# Redesigning a minibinder against glutathione gamma-glutamylcysteinyltransferase

The target, glutathione gamma-glutamylcysteinyltransferase from Pseudomonadota (possibly one domain of it): MRSNFDPTIPRFTQDNVITKGQKTRAQVLGEPLAINGKQIQDFGYQVRQLDEMLRANGATTRLTIVDDNKVEQDIRNELVENLKRRADYVIVAYKRDAVSQRGGGHISPLGAYDAESDSFLVLDVNPASAGWVWMPTATLVKGMRTFDTVENRGYILIQSP

The starting 63-residue minibinder: MERYFNQALLEAAGMTPEEIEELKDLSQEEVADAIRDKFKKNFGGDPNEVLFVIIIQIIFYRR

Modelled complex:
Amino acid sequence: MRSNFDPTIPRFTQDNVITKGQKTRAQVLGEPLAINGKQIQDFGYQVRQLDEMLRANGATTRLTIVDDNKVEQDIRNELVENLKRRADYVIVAYKRDAVSQRGGGHISPLGAYDAESDSFLVLDVNPASAGWVWMPTATLVKGMRTFDTVENRGYILIQSP
Amino acid sequence: MERYFNQALLEAAGMTPEEIEELKDLSQEEVADAIRDKFKKNFGGDPNEVLFVIIIQIIFYRR
Repeated sequence: MRSNFDPTIPRFTQDNVITKGQKTRAQVLGEPLAINGKQIQDFGYQVRQLDEMLRANGATTRLTIVDDNKVEQDIRNELVENLKRRADYVIVAYKRDAVSQRGGGHISPLGAYDAESDSFLVLDVNPASAGWVWMPTATLVKGMRTFDTVENRGYILIQSP
Repeated sequence: MERYFNQALLEAAGMTPEEIEELKDLSQEEVADAIRDKFKKNFGGDPNEVLFVIIIQIIFYRR
């Protein structure tokens, strides 16, 4: 795809990004929890939930949870190999305070890798945050090797159709 | 030295293959600025917000 996106499309966030998807969050992930009779609003995704949403809407993906056994060298190799593929994408999920940013969990795509500095360009999708940063591999891995609710964070390799 | 770019993502932002190749000669800060400026120029508004939409549209709806 090489045509321009429609600039009139309303503002999107990680909570509503699948606006043309065939399946809703509730259909894929179940009903939100209710607290004191008030339903909790959708607050984004754990990395596995995003992977499930992508797959339910037709994407081919490979989710990696960065637990203690997933070594930095293997992660670097997989991310770099994905960037070398012309049509593939990668989304990383990390904890901001583990990478010297303010806040909790965050999800953004990678745009580039620089071998000299051993850093990935993180295209931060939140305009109120740290902006687009080159994050050293070790830092990114530290951010992904953080617990989120039921398991660690990690990354999703996404094949273009 | 060696740099690898997400070719499809940057092309969706409106960069040509030639413009992407030129990024290899820039500093890290200049690379980030050039990509962000291209998103801003082509889509208006805050490019960070548009970036996620572009990714999802590429993945799900543009074949």

In the starting model, the binder's N-terminal segment pairs backbone to backbone with target G111, Y113 and A115. Its first helix sits by target R86 and Y89, and its third covers target W132 and W134. Its fourth, largely hydrophobic, lies against target F5, F12, V17, I18 and P109.

All structures and binding effects here are model predictions, and experiments might show something different. Each design is made from the template, the best sequence so far, and compared with it.

## Design 1: N48Q, I55L and R63H

With N48Q, I55L and R63H, predicted affinity is about the same. In helix 4, N48 rests on target V125 and P127, while the longer glutamine also hydrogen-bonds to the backbone of target D124 and N126. Leucine 55 trades target P109 for Y89 and I91, and the terminal histidine loses arginine's faint contacts. The new bonds bring no net gain, and the template stays.

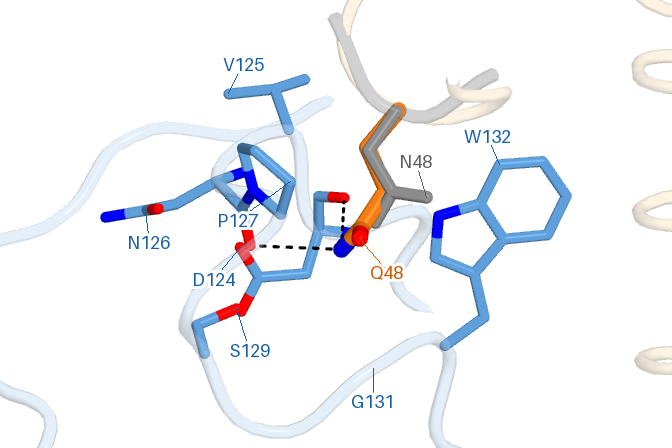
N48Q beside target D124–P127 and W132, with the old side chain gray, the new one orange and target residues blue. Throughout, dashed lines are the polar contacts of just the one model drawn; only those that persist from model to model count as bonds in the text.

## Design 2: F5Y, E29S and I35E

This design, carrying F5Y, E29S and I35E, is predicted to bind far worse and is dropped. In the template, binder F5 lies on target A112 in the paired strand, and in helix 3, E29 grazes target W134 while I35 covers W132. The variant cannot be placed reliably, so its contacts are unknown. A charge against tryptophan or an added hydroxyl in the strand could be costly, but neither is tested alone.

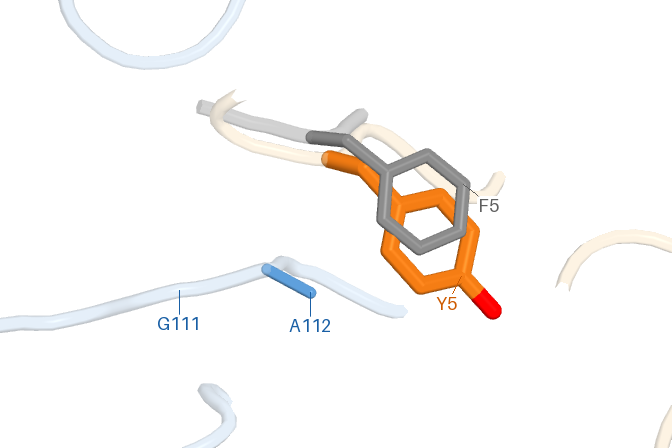
F5Y with target G111 and A112.

## Design 3: Q28P

Q28P alone comes out behind in the prediction. In helix 3, glutamine hydrogen-bonds to target D114 and S117 and holds target W134 through packing and a backbone hydrogen bond. Proline keeps both W134 contacts but has no polar side chain for the other partners. That loss, or proline's constraint on the backbone, probably explains the result, and Q28 stays.

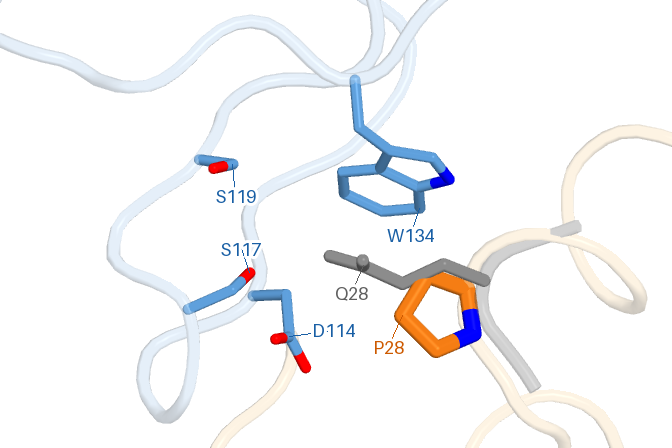
Q28P among target D114, S117, S119 and W134.

## Design 4: L9Q, F43R and R62H

The predicted effect of L9Q, F43R and R62H is negative. Glutamine 9, in helix 1, keeps leucine's contact with target Y89 and adds P109 and a hydrogen bond to the L110 backbone. Histidine 62 finds target G44, Y45, H106 and I107, where arginine had no stable partner. But arginine 43 gives up phenylalanine's packing on target F5, and the binder shifts. The lost aromatic contact may outweigh the gains, and the set is discarded.

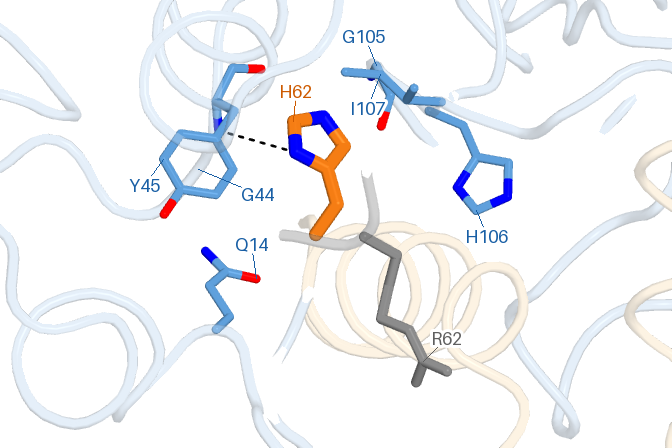
R62H near target G44, Y45, H106 and I107, with the old binder laid onto the new pose.

## Design 5: Q7K, A12D and I56V

Q7K, A12D and I56V leave the design level in the prediction. In helix 1, lysine 7 draws away from target R86, as like charges might, while aspartate 12 gains a hydrogen bond to target Y89. In helix 4, the smaller valine only brushes target V17, which isoleucine packed against. The pose moves, gains and losses may cancel, and the template stands.

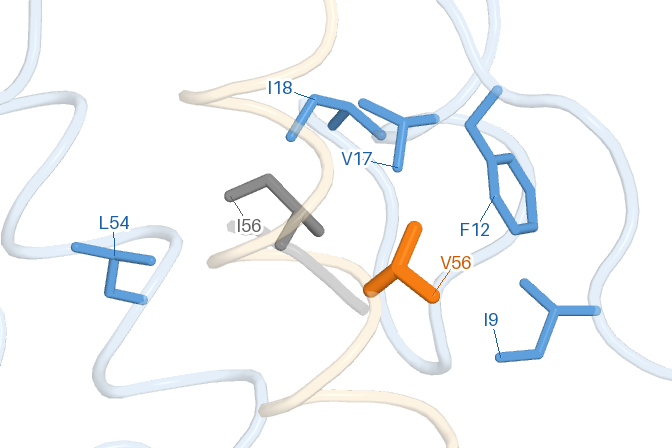
I56V facing target F12, V17 and I18.

## Design 6: R36F

R36F makes little difference to predicted affinity and is not kept. Both side chains lie on target W132 from helix 3, suggesting that the indole needs nonpolar cover more than a positive charge. Binder Q28 also loses its hydrogen bond to target D114 without evident cost, so that bond alone seems unlikely to explain Q28P.

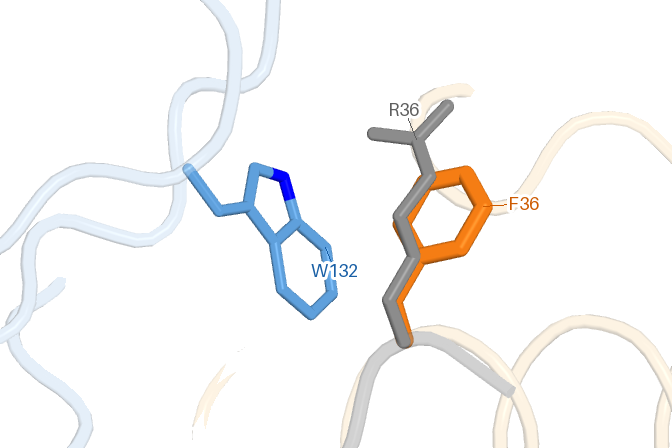
R36F against target W132.

## Design 7: I59M

With I59M, the binder is predicted to bind about as well as before. Isoleucine, late in helix 4, touches target I158, whereas the flexible methionine settles on no partner. Elsewhere, binder N6 gains a hydrogen bond to the target D88 backbone. The template is unchanged.

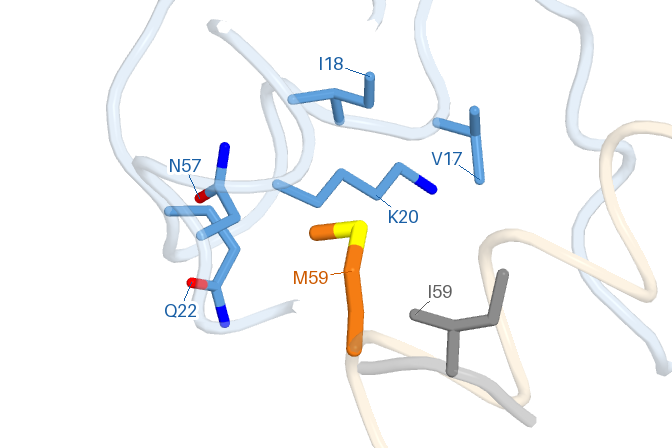
I59M near target V17, I18 and N57, with the old binder laid onto the new pose.

## Design 8: I59W

I59W is also neutral in the prediction and is left behind. Tryptophan, like methionine, loses target I158 without finding a lasting replacement, and binder N6 again reaches target D88. That two such different side chains are tolerated suggests the I158 contact contributes little.

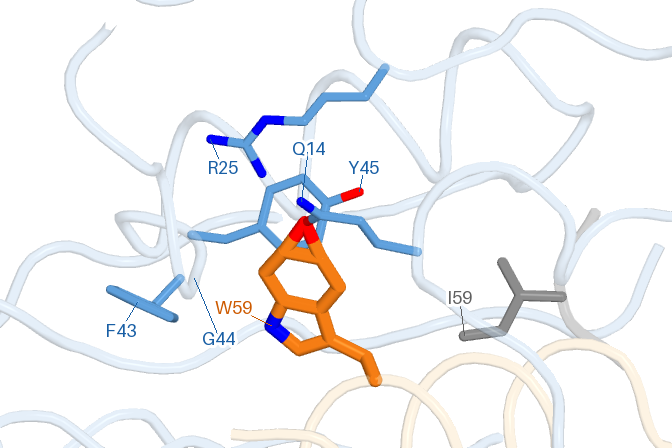
I59W with target Q14, R25, F43 and Y45, the old binder laid onto the new pose.

## Design 9: L9D, L51Y and Y61F

Predicted affinity is much lower with L9D, L51Y and Y61F, and none is kept. Aspartate 9 still meets target Y89, tyrosine 51 still meets target L123 and W132, and phenylalanine 61 gains target I9. The contacts alone do not explain the drop. Possibly it is costly to put a charge, or a bulky ring with a hydroxyl, where leucines met nonpolar surfaces.

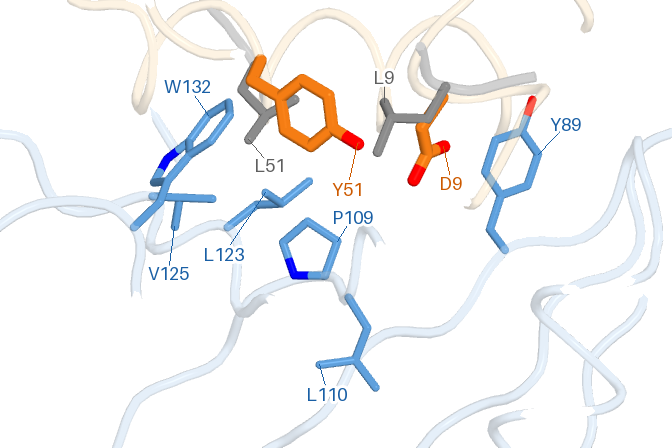
L51Y and L9D with target Y89, P109, L123 and W132.

## Design 10: Y4A, E11R and F39L

Y4A, E11R and F39L together have no clear predicted effect. Alanine 4 loses tyrosine's packing on target V80 and Y113, but keeps K84 and the backbone bond to Y113. Arginine 11 forfeits the salt bridge to target R86, and leucine 39 replaces phenylalanine on target W132. Although the pose shifts, the tolerance suggests that position 4 matters more for its backbone than its ring. The template stays.

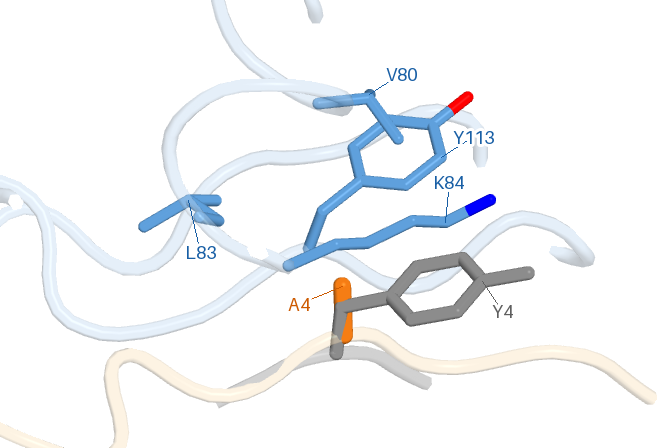
Y4A beside target V80, L83, K84 and Y113.

## Design 11: V53L

V53L comes out even in the prediction. Valine packs on target F12 from helix 4, while leucine makes no persistent contact, and neighbouring binder F52 loses target Q14. This part of the helix seems to tolerate some loosening, but the longer side chain earns no place in the template.

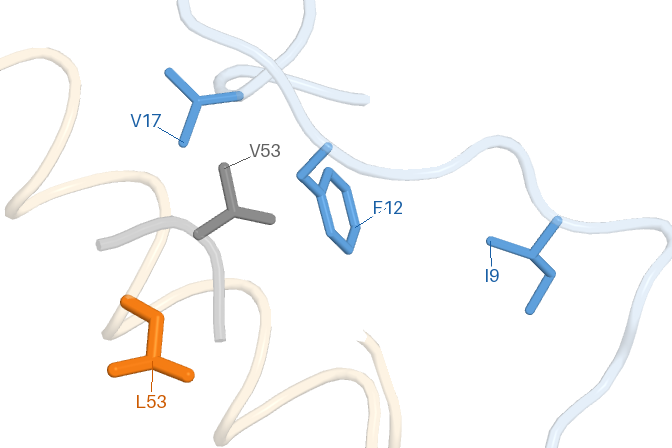
V53L near target I9, F12 and V17.

## Design 12: M1H, P17D and L51I

With M1H, P17D and L51I, predicted affinity is higher, and this becomes the template. Histidine 1 hydrogen-bonds to target E116, which methionine only rested against. Aspartate 17, in helix 2, forms a salt bridge with target R86 where proline had no partner. Isoleucine 51 keeps target L123 and W132 and adds P109 and V125, so its branching appears to suit this hydrophobic patch. Any of these swaps could be responsible.

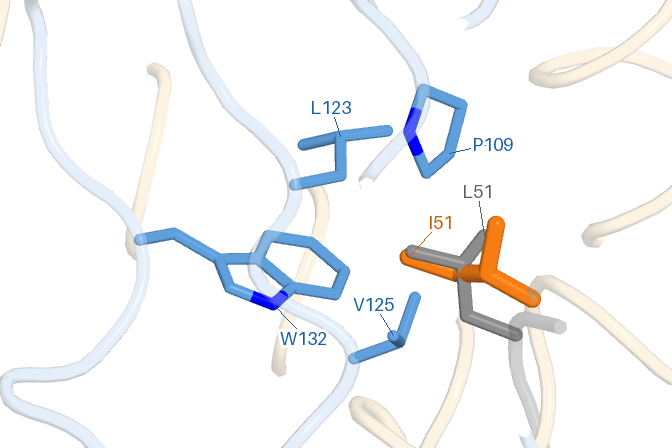
L51I among target P109, L123, V125 and W132.

## Design 13: N6S

N6S leaves predicted affinity essentially unchanged. At the end of the binder's strand, serine loses asparagine's packing on target L83 and its hydrogen bond to the L110 backbone, but keeps the main-chain bond to G111. That pairing may be what counts, though contacts gained elsewhere, including binder L9 on target P109, could compensate. N6 is retained.

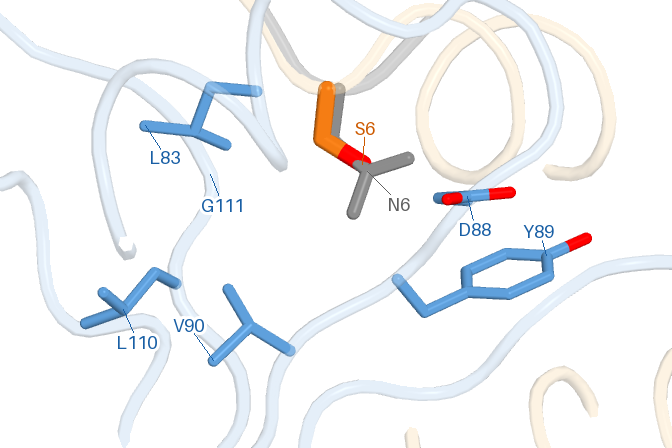
N6S near target L83, L110 and G111.

## Design 14: F39Q, D46E and V53E

The combination of F39Q, D46E and V53E is predicted to bind worse and is set aside. Glutamine 39 leaves target W132, which both phenylalanine and leucine covered. Glutamate 46 sits closer to target P127 than aspartate did, while glutamate 53 loses target R11 and puts a charge against F12. Polar groups replacing hydrophobic ones at aromatic surfaces are a plausible cause.

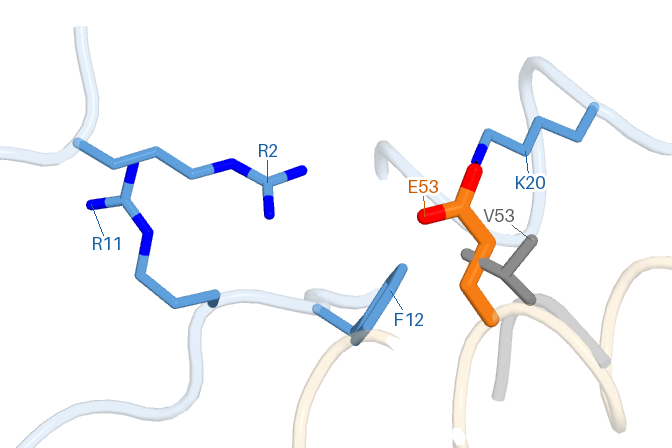
V53E with target R11 and F12.

## Design 15: Q28P, F52R and Q57Y

Q28P, F52R and Q57Y come out behind in the prediction, so the template holds. Proline again loses the hydrogen bond to target S117. In helix 4, arginine 52 abandons target V17 and scarcely reaches Q14, while tyrosine 57 loses glutamine's contacts with target F5 and I9. The pose shifts too. Since Q28P was unfavorable alone, the other swaps cannot be judged from this result.

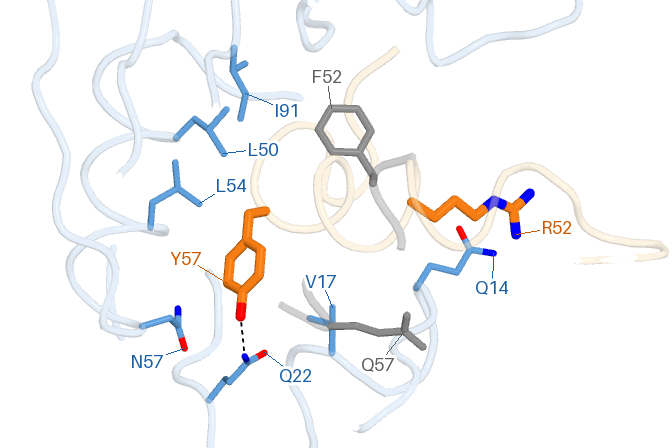
F52R and Q57Y near target Q14, V17 and L54.

## Design 16: N6D, E49G and I59Q

For N6D, E49G and I59Q, the predicted effect is negative, and none carries forward. Aspartate 6 keeps the main-chain bond to target G111 and touches Y89, but cannot donate asparagine's hydrogen bond to the L110 backbone. Glycine 49 loses target P127, glutamine 59 loses target A59, and the binder moves. Serine 6 also lacked the L110 bond, and position 59 has been tolerant, so the new charge or a helix-weakening glycine seems the likelier cause.

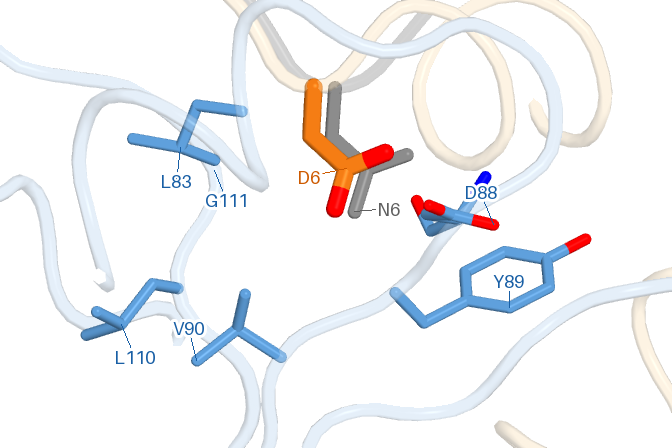
N6D near target L83, Y89, L110 and G111.

## Design 17: I58L

With I58L alone, the binder is predicted to bind better, and the swap enters the template. Isoleucine in helix 4 packs on target Y89, whereas leucine reaches both Y89 and F5. Branching one carbon farther out probably lets it bridge the two rings, and leucine also favors helices. The gain comes even though binder L9 loses target Y89.

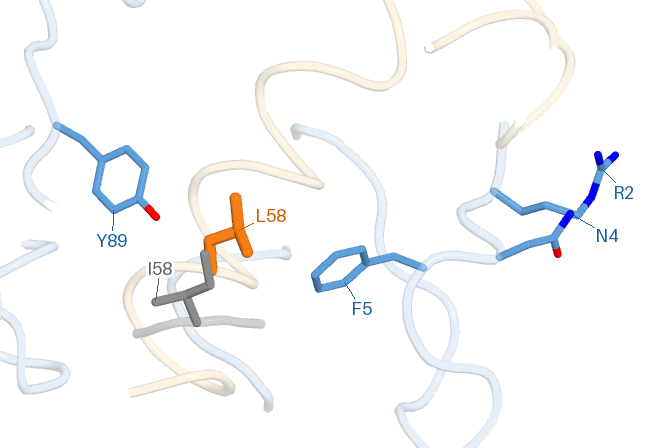
I58L with target F5 and Y89.

## Design 18: E2N, N48Q and Q57Y

Predicted affinity barely moves with E2N, N48Q and Q57Y. Asparagine 2 preserves the backbone pairing with target A115. Glutamine 48 keeps the hydrogen bond to the target D124 backbone and adds bonds to N126 and A130, while tyrosine 57 keeps target F12 but loses F5. As in design 1, extra bonds to this loop bring no net benefit, and the swaps are not adopted.

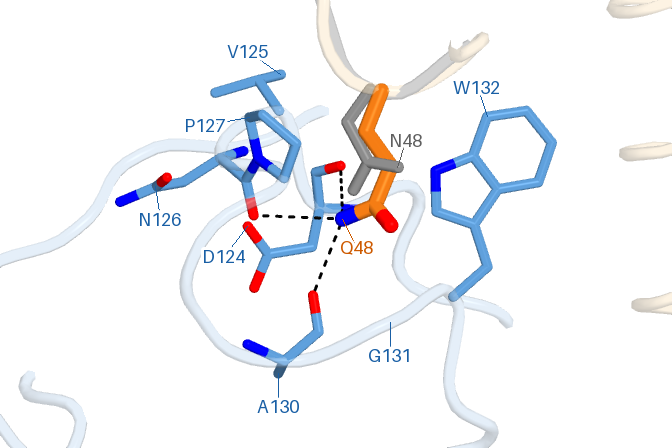
N48Q along target D124–P127 and A130–W132.

## The best design and what the target wants

Design 17 is the best overall, carrying M1H, P17D, L51I and I58L: HERYFNQALLEAAGMTDEEIEELKDLSQEEVADAIRDKFKKNFGGDPNEVIFVIIIQLIFYRR

It is predicted to bind far better than the starting binder, and its interface is modelled with confidence. Only I58L shows its benefit in isolation, and the salt bridge from binder D17 is not among the final contacts.

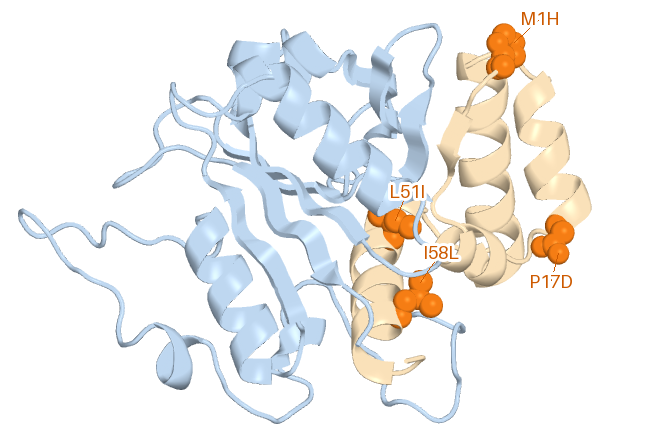
The final complex, with the target pale blue, the binder pale orange and side chains that differ from the start as orange spheres.

The predictions favor a binder whose positions 2, 4 and 6 pair through the backbone with target A115, Y113 and G111, with some freedom in their side chains. They favor glutamine at binder 28, reaching target S117 and W134, and nonpolar cover for target W132, whether from phenylalanine, leucine or the stem of an arginine.

In helix 4, the preference is for well-fitted hydrophobic side chains: leucine at 58 against target F5 and Y89, and probably isoleucine at 51 against target L123 and W132. Binder F52, V53 and I56 cover the surface around target V17, while position 59 is forgiving.

The clearest thing to avoid is proline at 28. Charged or polar replacements at binder 9, 35, 39, 43, 52 and 53, tyrosine at 5 or 51, aspartate at 6 and glycine at 49 also appear in designs predicted to bind worse, though always alongside other swaps. Extra hydrogen bonds do not reliably raise predicted affinity, so the safer course is to preserve the strand pairing and refine the hydrophobic fit.